# Mutations in a minibinder against adenylate kinase

The target was adenylate kinase from a Pseudomonadota bacterium: MNKNIHIILLGPPGCGKGTQAQKLIREFGFVQLSTGDMLRAAISKGTEIGMQAKSIIDKGELVSDEIVIGIVRDRIFSTECECGYMLDGFPRTLVQAEKLDQILSDRNQKIDVVLRLCFS

The starting minibinder was: MLKVEVVDLYKAIKGEPSYSLSGYYTKVEIFDMGDYFAILLEDEDGEFRAFAILPDGIFVPPRGPASSKEEALKSIKESVEKARKFLAEQ

Predicted structure:
Amino acid sequence: MNKNIHIILLGPPGCGKGTQAQKLIREFGFVQLSTGDMLRAAISKGTEIGMQAKSIIDKGELVSDEIVIGIVRDRIFSTECECGYMLDGFPRTLVQAEKLDQILSDRNQKIDVVLRLCFS
Amino acid sequence: MLKVEVVDLYKAIKGEPSYSLSGYYTKVEIFDMGDYFAILLEDEDGEFRAFAILPDGIFVPPRGPASSKEEALKSIKESVEKARKFLAEQ
Repeated sequence: MNKNIHIILLGPPGCGKGTQAQKLIREFGFVQLSTGDMLRAAISKGTEIGMQAKSIIDKGELVSDEIVIGIVRDRIFSTECECGYMLDGFPRTLVQAEKLDQILSDRNQKIDVVLRLCFS
Repeated sequence: MLKVEVVDLYKAIKGEPSYSLSGYYTKVEIFDMGDYFAILLEDEDGEFRAFAILPDGIFVPPRGPASSKEEALKSIKESVEKARKFLAEQ
């Protein structure tokens, strides 16, 4: 049975998560997902949500929570994430957290653990 | 060295304290234990601790440090077993 793990990785402001911490986490073989990387991938693939985000960014505007959530939704339910994932730096707001919980619960899924990492 | 905390998502976003675990470690590993996950932490002295997250989000804390990964994983497996027996008896 393929059981996957769903992780949120947080860092306090100004902490940085560091290349060292990311290397340690990556050695466990699950997919590490940052919103910047997911956005760039969606734009590169020409998805509907990626092109909406590109249009907004090209105007010099901030991408809305709804678009960010859509990008996250598309990625975490993709075949690339079937073995588990780590969301890096998302969610950052209560609204984002509530929407993430909703899209996961619609699929009878949940975040398994929230880790906060900081180099000291 | 890495400060590692296990936190509640909503409290963390609000800036409220919520640690189920807090400590300093050099390595983190994740083990699929079948119907739960164990997370193994190695500190700078080469000692190991493991904690578990059960299906209902129940946090099972590590006991004391162990000298090997195998010992730490055995310890958390025993703790999970005890926690489940206690809950079943309620």

All structures and binding effects described here were predicted by computation, not measured.

Variant 1 was Y10P+I30V. The binder's Tyr10, in helix 1, lay against target Ala97, Glu98 and Asp101, while its Ile30, in strand 2, met target Ile5, Phe28 and Phe30. The variant scored far below the parent sequence, with no reliable binding mode. Proline probably distorted the helix and removed tyrosine's hydrogen bonds.

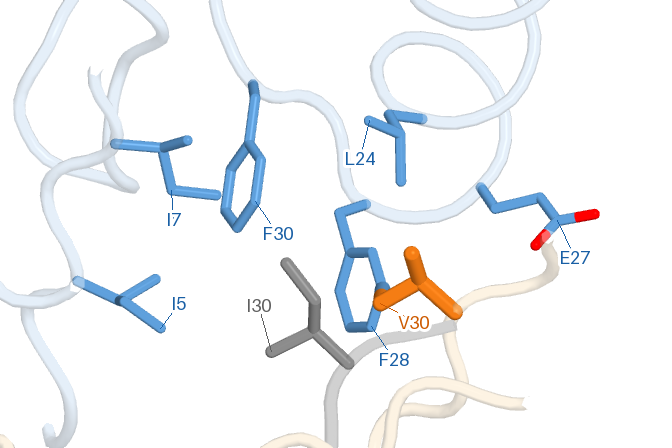
I30V near target Ile5, Phe28 and Phe30, with the old side chain gray, the new one orange and target residues blue. Only one of the repeated predictions is pictured each time, with dashes for its possible hydrogen bonds; some don't hold up in repeat predictions, and the text doesn't count them.

Variant 2, V6A+I39L, changed two strand residues: Val6 grazed target Val113 through Leu115, and Ile39 grazed target Val113. Predicted binding was much weaker, and no convincing complex formed. Such marginal contacts did not explain the loss.

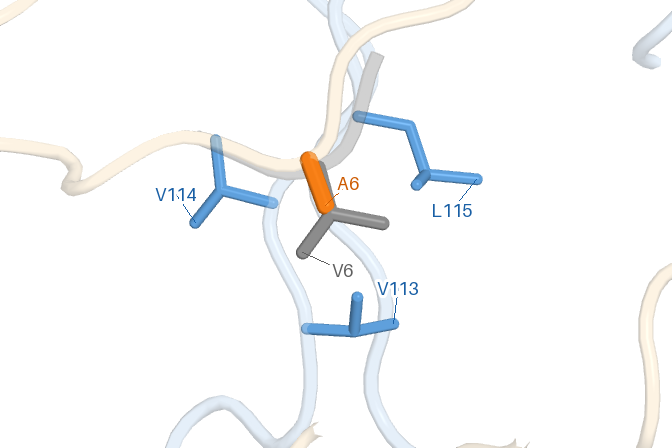
V6A beside target Val113, Val114 and Leu115.

Variant 3 placed K3L+E5D in strand 1. The backbones of Lys3 and Glu5 paired with target Cys118 and Arg116, and Glu5 also made a salt bridge to that arginine. It scored far below the parent sequence, its placement uncertain. The shorter aspartate, a poorer strand former, may have compromised both pairing and salt bridge.

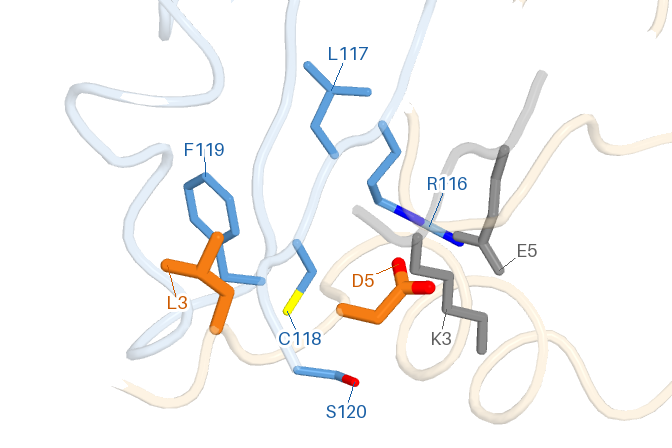
K3L+E5D overlaid on the parent pose, along target Arg116 through Ser120.

Variant 4 combined I13Q+E29T. Ile13, in helix 1, rested on target Pro91 through Leu94, whereas Glu29, in strand 2, only brushed target Phe28. Much weaker binding was predicted, without a dependable pose. Polar glutamine plausibly suited that patch less than a hydrophobic side chain did.

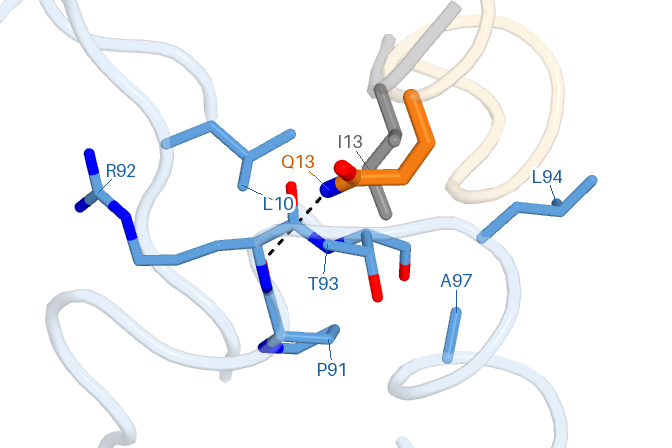
I13Q with target Pro91 through Leu94.

Variant 5 carried V7F+Y24T, both in loops. Val7 sat against target Val114 and Arg116, bonding to the Val114 backbone, and Tyr24 skimmed target Ser120. The pair scored far below the parent sequence and could not be placed reliably. Phenylalanine may have been too bulky beside the paired strands.

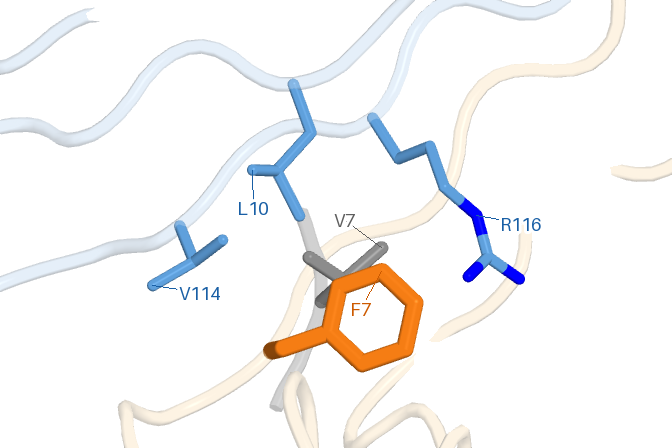
V7F among target Leu10, Val114 and Arg116.

Variant 6 was Y10R+E29D. Tyr10 had hydrogen-bonded to target Asp101 and the Ala97 backbone, while Glu29 hardly reached target Phe28. Predicted binding weakened. Arg10 met target Leu94 and formed a salt bridge with Asp101, Asp29 grazed target Lys23, and binder Ile30 lost target Phe30. The charge pair perhaps could not replace the aromatic ring's packing.

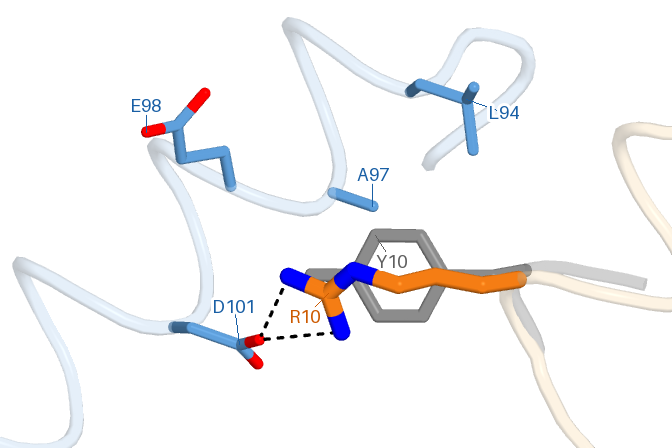
Y10R facing target Leu94, Ala97, Glu98 and Asp101.

Variant 7 introduced L9F+I53V. Leu9, in helix 1, nestled among target Ile8, Pro91, Ala97 and Val114, and Ile53, in strand 4, touched target Val113. It scored far below the parent sequence, leaving no credible complex. The ring probably overfilled a leucine-sized pocket, although trimming Ile53 could have contributed.

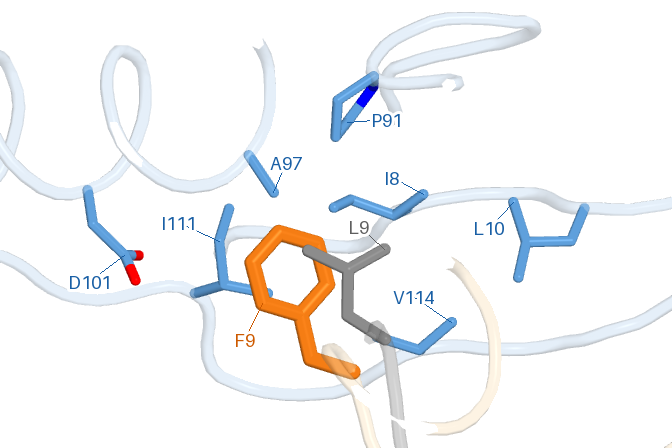
L9F among target Ile8, Pro91, Ala97 and Val114.

Variant 8, M1Y+E29A, replaced residues in light contact: Met1 with target Cys118 through Ser120, and Glu29 with target Phe28. Binding was predicted to be weaker. Tyr1 gained a backbone hydrogen bond to target Ser120 and Ala29 brushed target Leu24, but binder Ile13 lost target Pro91, which may have outweighed the gain.

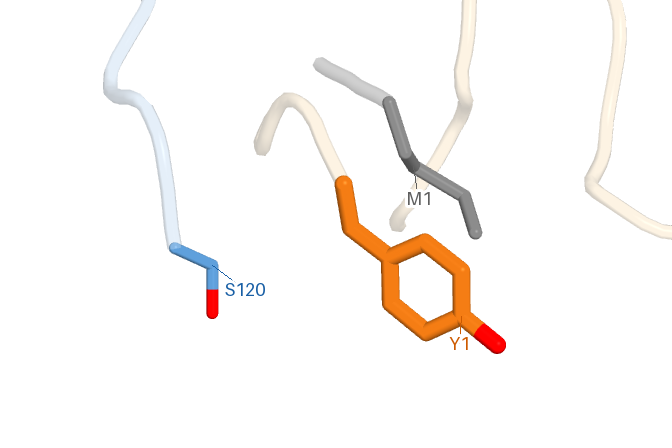
M1Y beside target Ser120.

Variant 9 paired L2Y+I13K. Leu2, in strand 1, lay on target Leu117 and Phe119, and Ile13 covered target Pro91 through Leu94. This scored far below the parent sequence, with no trustworthy pose. Both mutations brought polar groups into hydrophobic contacts, so either could have been responsible.

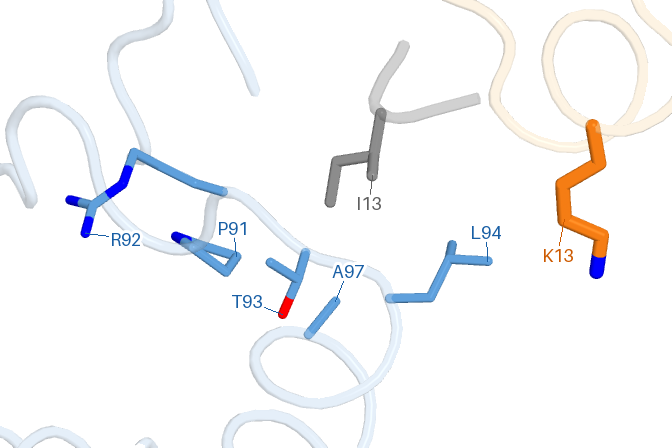
I13K overlaid on the parent pose, near target Pro91 through Leu94.

Variant 10 was I30V+P55E. Ile30 contacted target Ile5, Phe28 and Phe30, and the loop residue Pro55 made a backbone hydrogen bond to target Lys110. Predicted binding was essentially unchanged, and the starting design remained the parent sequence. Val30 and Glu55 preserved those contacts. This apparent tolerance of valine pointed to Y10P as the main problem in variant 1.

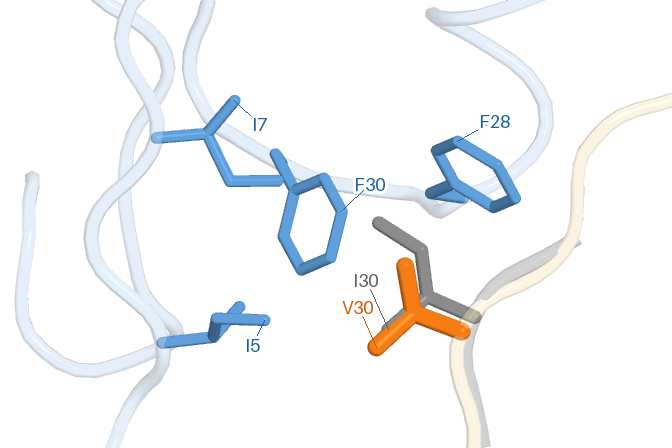
I30V with target Ile5, Ile7, Phe28 and Phe30.

Variant 11 combined M1I+V28I. Met1 skimmed target Cys118 through Ser120, and Val28, in strand 2, skimmed target Leu24. It scored above the parent sequence and replaced it. Ile1 lightly touched target Phe119 and Ser120, as Ile28 did target Leu24 and Leu117. Added hydrophobic bulk at position 28 may have helped, but these faint contacts explained little.

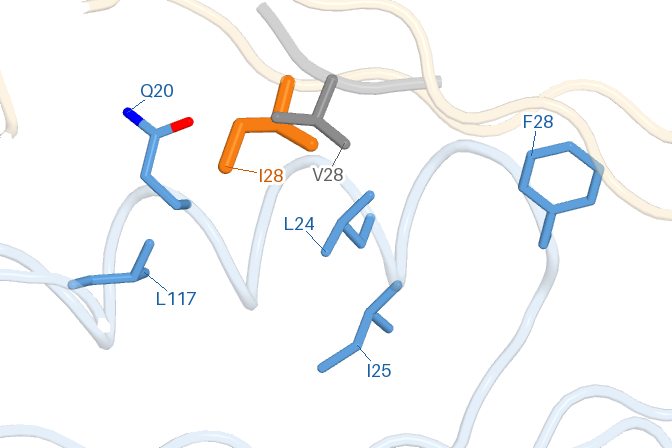
V28I near target Leu24, Phe28 and Leu117.

Variant 12 put Y10L+I13E into helix 1. In the new parent sequence, Tyr10 contacted target Leu94, Ala97, Glu98 and Asp101, and Ile13 met target Arg92 through Leu94. Predicted binding was far weaker, and the complex was poorly defined. Likely causes were leucine's lack of a hydrogen-bonding hydroxyl and the cost of burying glutamate.

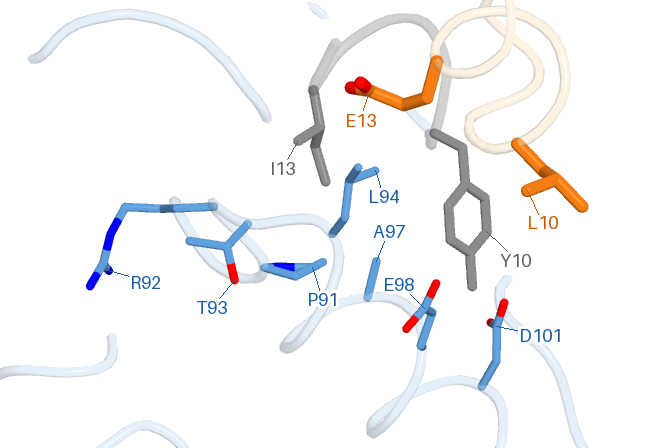
Y10L+I13E overlaid on the parent pose, near target Pro91, Leu94, Ala97 and Asp101.

Variant 13 was I1M+Y25R. Ile1 grazed target Phe119 and Ser120, while the loop residue Tyr25 had no consistent partner. Stronger binding was predicted, and this became the parent sequence. Met1 formed backbone hydrogen bonds with target Ser120, and Arg25 leaned on target Lys110. The pose shifted: binder Leu2, Val6 and Tyr24 gained packing against target Leu117, Val113 and Asp112, respectively, while binder Glu5, Tyr24 and Ile30 lost packing against target Arg116, Ser120 and Phe28. Since arginine and lysine are both positive, the benefit probably reflected this reseating rather than attraction between them, and neither mutation could be credited alone.

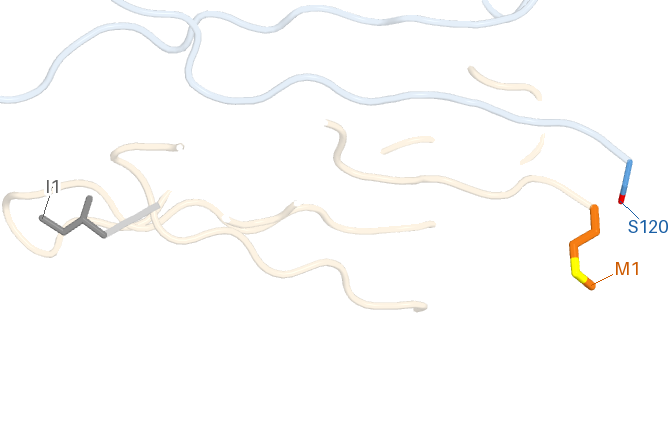
I1M beside target Ser120, with the earlier binder overlaid on the new pose.

Variant 14 carried K14F+P65S. Lys14, in helix 1, rested on target Leu94, and Pro65, in a loop, on target Asn2. It scored far below the parent sequence. Phe14 still met target Leu94, and Ser65 brushed target Lys3. Although binder Arg49 and Phe51 gained contacts, Leu9 lost target Ala97 and Ile13 lost target Arg92 and Thr93, suggesting that helix 1 had loosened.

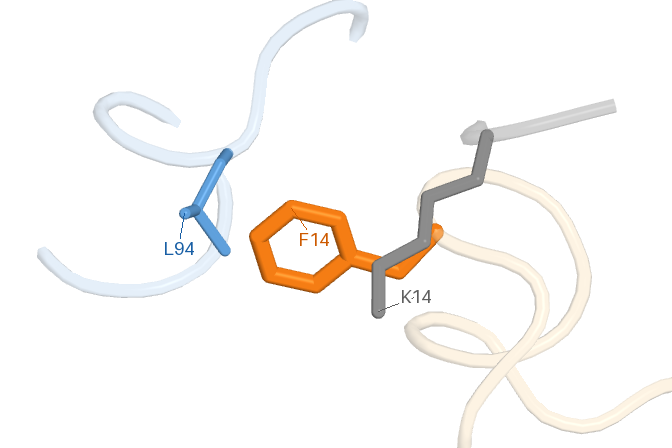
K14F against target Leu94.

Variant 15 introduced K14R+R49E. Lys14 touched target Leu94, while Arg49, in strand 4, lay on target Ile5 and hydrogen-bonded to the target's Lys3 backbone. Predicted binding came out weaker. Arg14 kept its partner, and Glu49 contacted target Lys3 and Ile5 without the hydrogen bond. Despite new contacts to target Gln32 and Leu24, some packing on target Ile25 and Phe30 disappeared. Losing arginine's hydrogen-bond donors may have mattered.

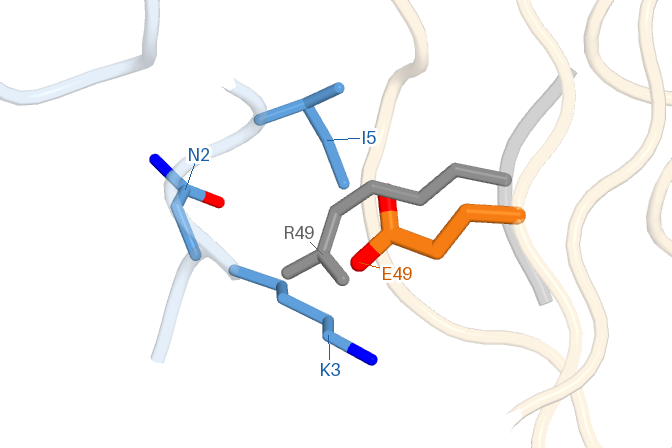
R49E near target Asn2, Lys3 and Ile5.

Variant 16 was Y24L+F59L. Tyr24 lay along target Asp112 through Val114, bonding to the Val114 backbone, and Phe59, in strand 5, contacted target Ile7, Ile25, Phe30 and Met86. It scored level with the parent sequence and was not retained. Leu24 had no stable contact, and Leu59 kept only target Met86. The contacts did not explain why these losses were tolerated.

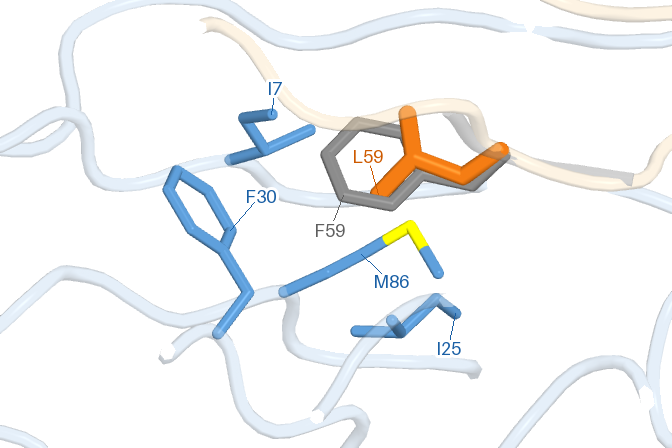
F59L among target Ile7, Ile25, Phe30 and Met86.

Variant 17 combined Y10K+I39L. Tyr10 engaged target Ala97, Glu98 and Asp101, and Ile39 now sat against target Leu115. The result scored below the parent sequence. Lys10 touched target Leu94 and Ala97 and formed a salt bridge with Asp101, but Leu39 only grazed target Leu115, and binder Ile53 lost target Leu117. A positive charge again seemed a poor substitute for tyrosine, though I39L, also present in variant 2, may have shared the blame.

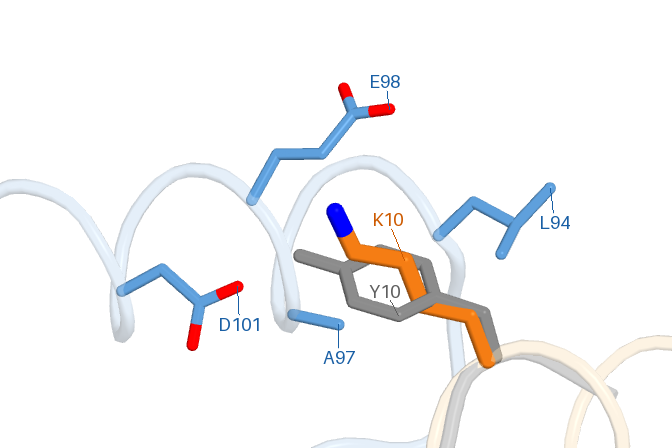
Y10K facing target Leu94, Ala97, Glu98 and Asp101.

The best design overall was variant 13, which differed from the start by Y25R+V28I. It scored far above the starting design and had a confidently predicted interface. Its sequence was: MLKVEVVDLYKAIKGEPSYSLSGYRTKIEIFDMGDYFAILLEDEDGEFRAFAILPDGIFVPPRGPASSKEEALKSIKESVEKARKFLAEQ

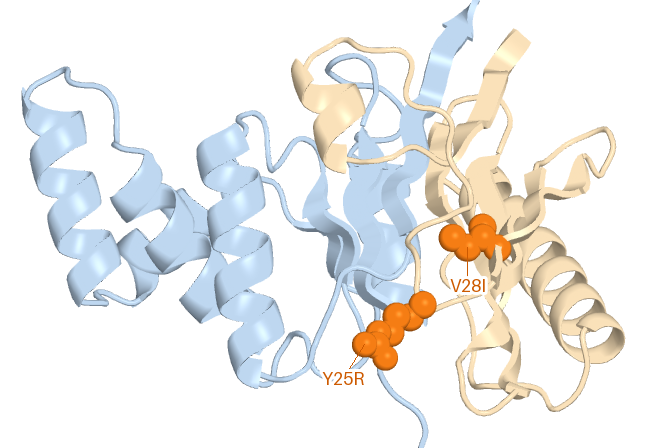
The final complex, with the target pale blue, the binder pale orange and the Y25R+V28I side chains as orange spheres.

Against this target, the predictions favored a binder whose residues 1, 3, 5 and 7 paired through their backbones with target Ser120, Cys118, Arg116 and Val114, supported by aliphatic Leu2, Val4, Val6 and Val7 and the Glu5 salt bridge. In helix 1, they favored Leu9 in the hydrophobic pocket, Tyr10 hydrogen-bonding to target Ala97 and Asp101, and nonpolar Ile13 over target Pro91 through Leu94. The best model also had binder Arg25 at target Lys110, Ile28 and Ile39 on target Val113 and Leu115, and Arg49 at the target's Lys3 backbone.

Because mutations came in pairs, individual preferences remained inferences. Binder positions 24, 30, 55 and 59 appeared to tolerate the substitutions in variants 10 and 16. The predictions argued against bulky rings at positions 7 and 9, shorter side chains at 5 and 6, polar or charged residues at 13, and exchanging Tyr10 for proline, leucine or a positive charge.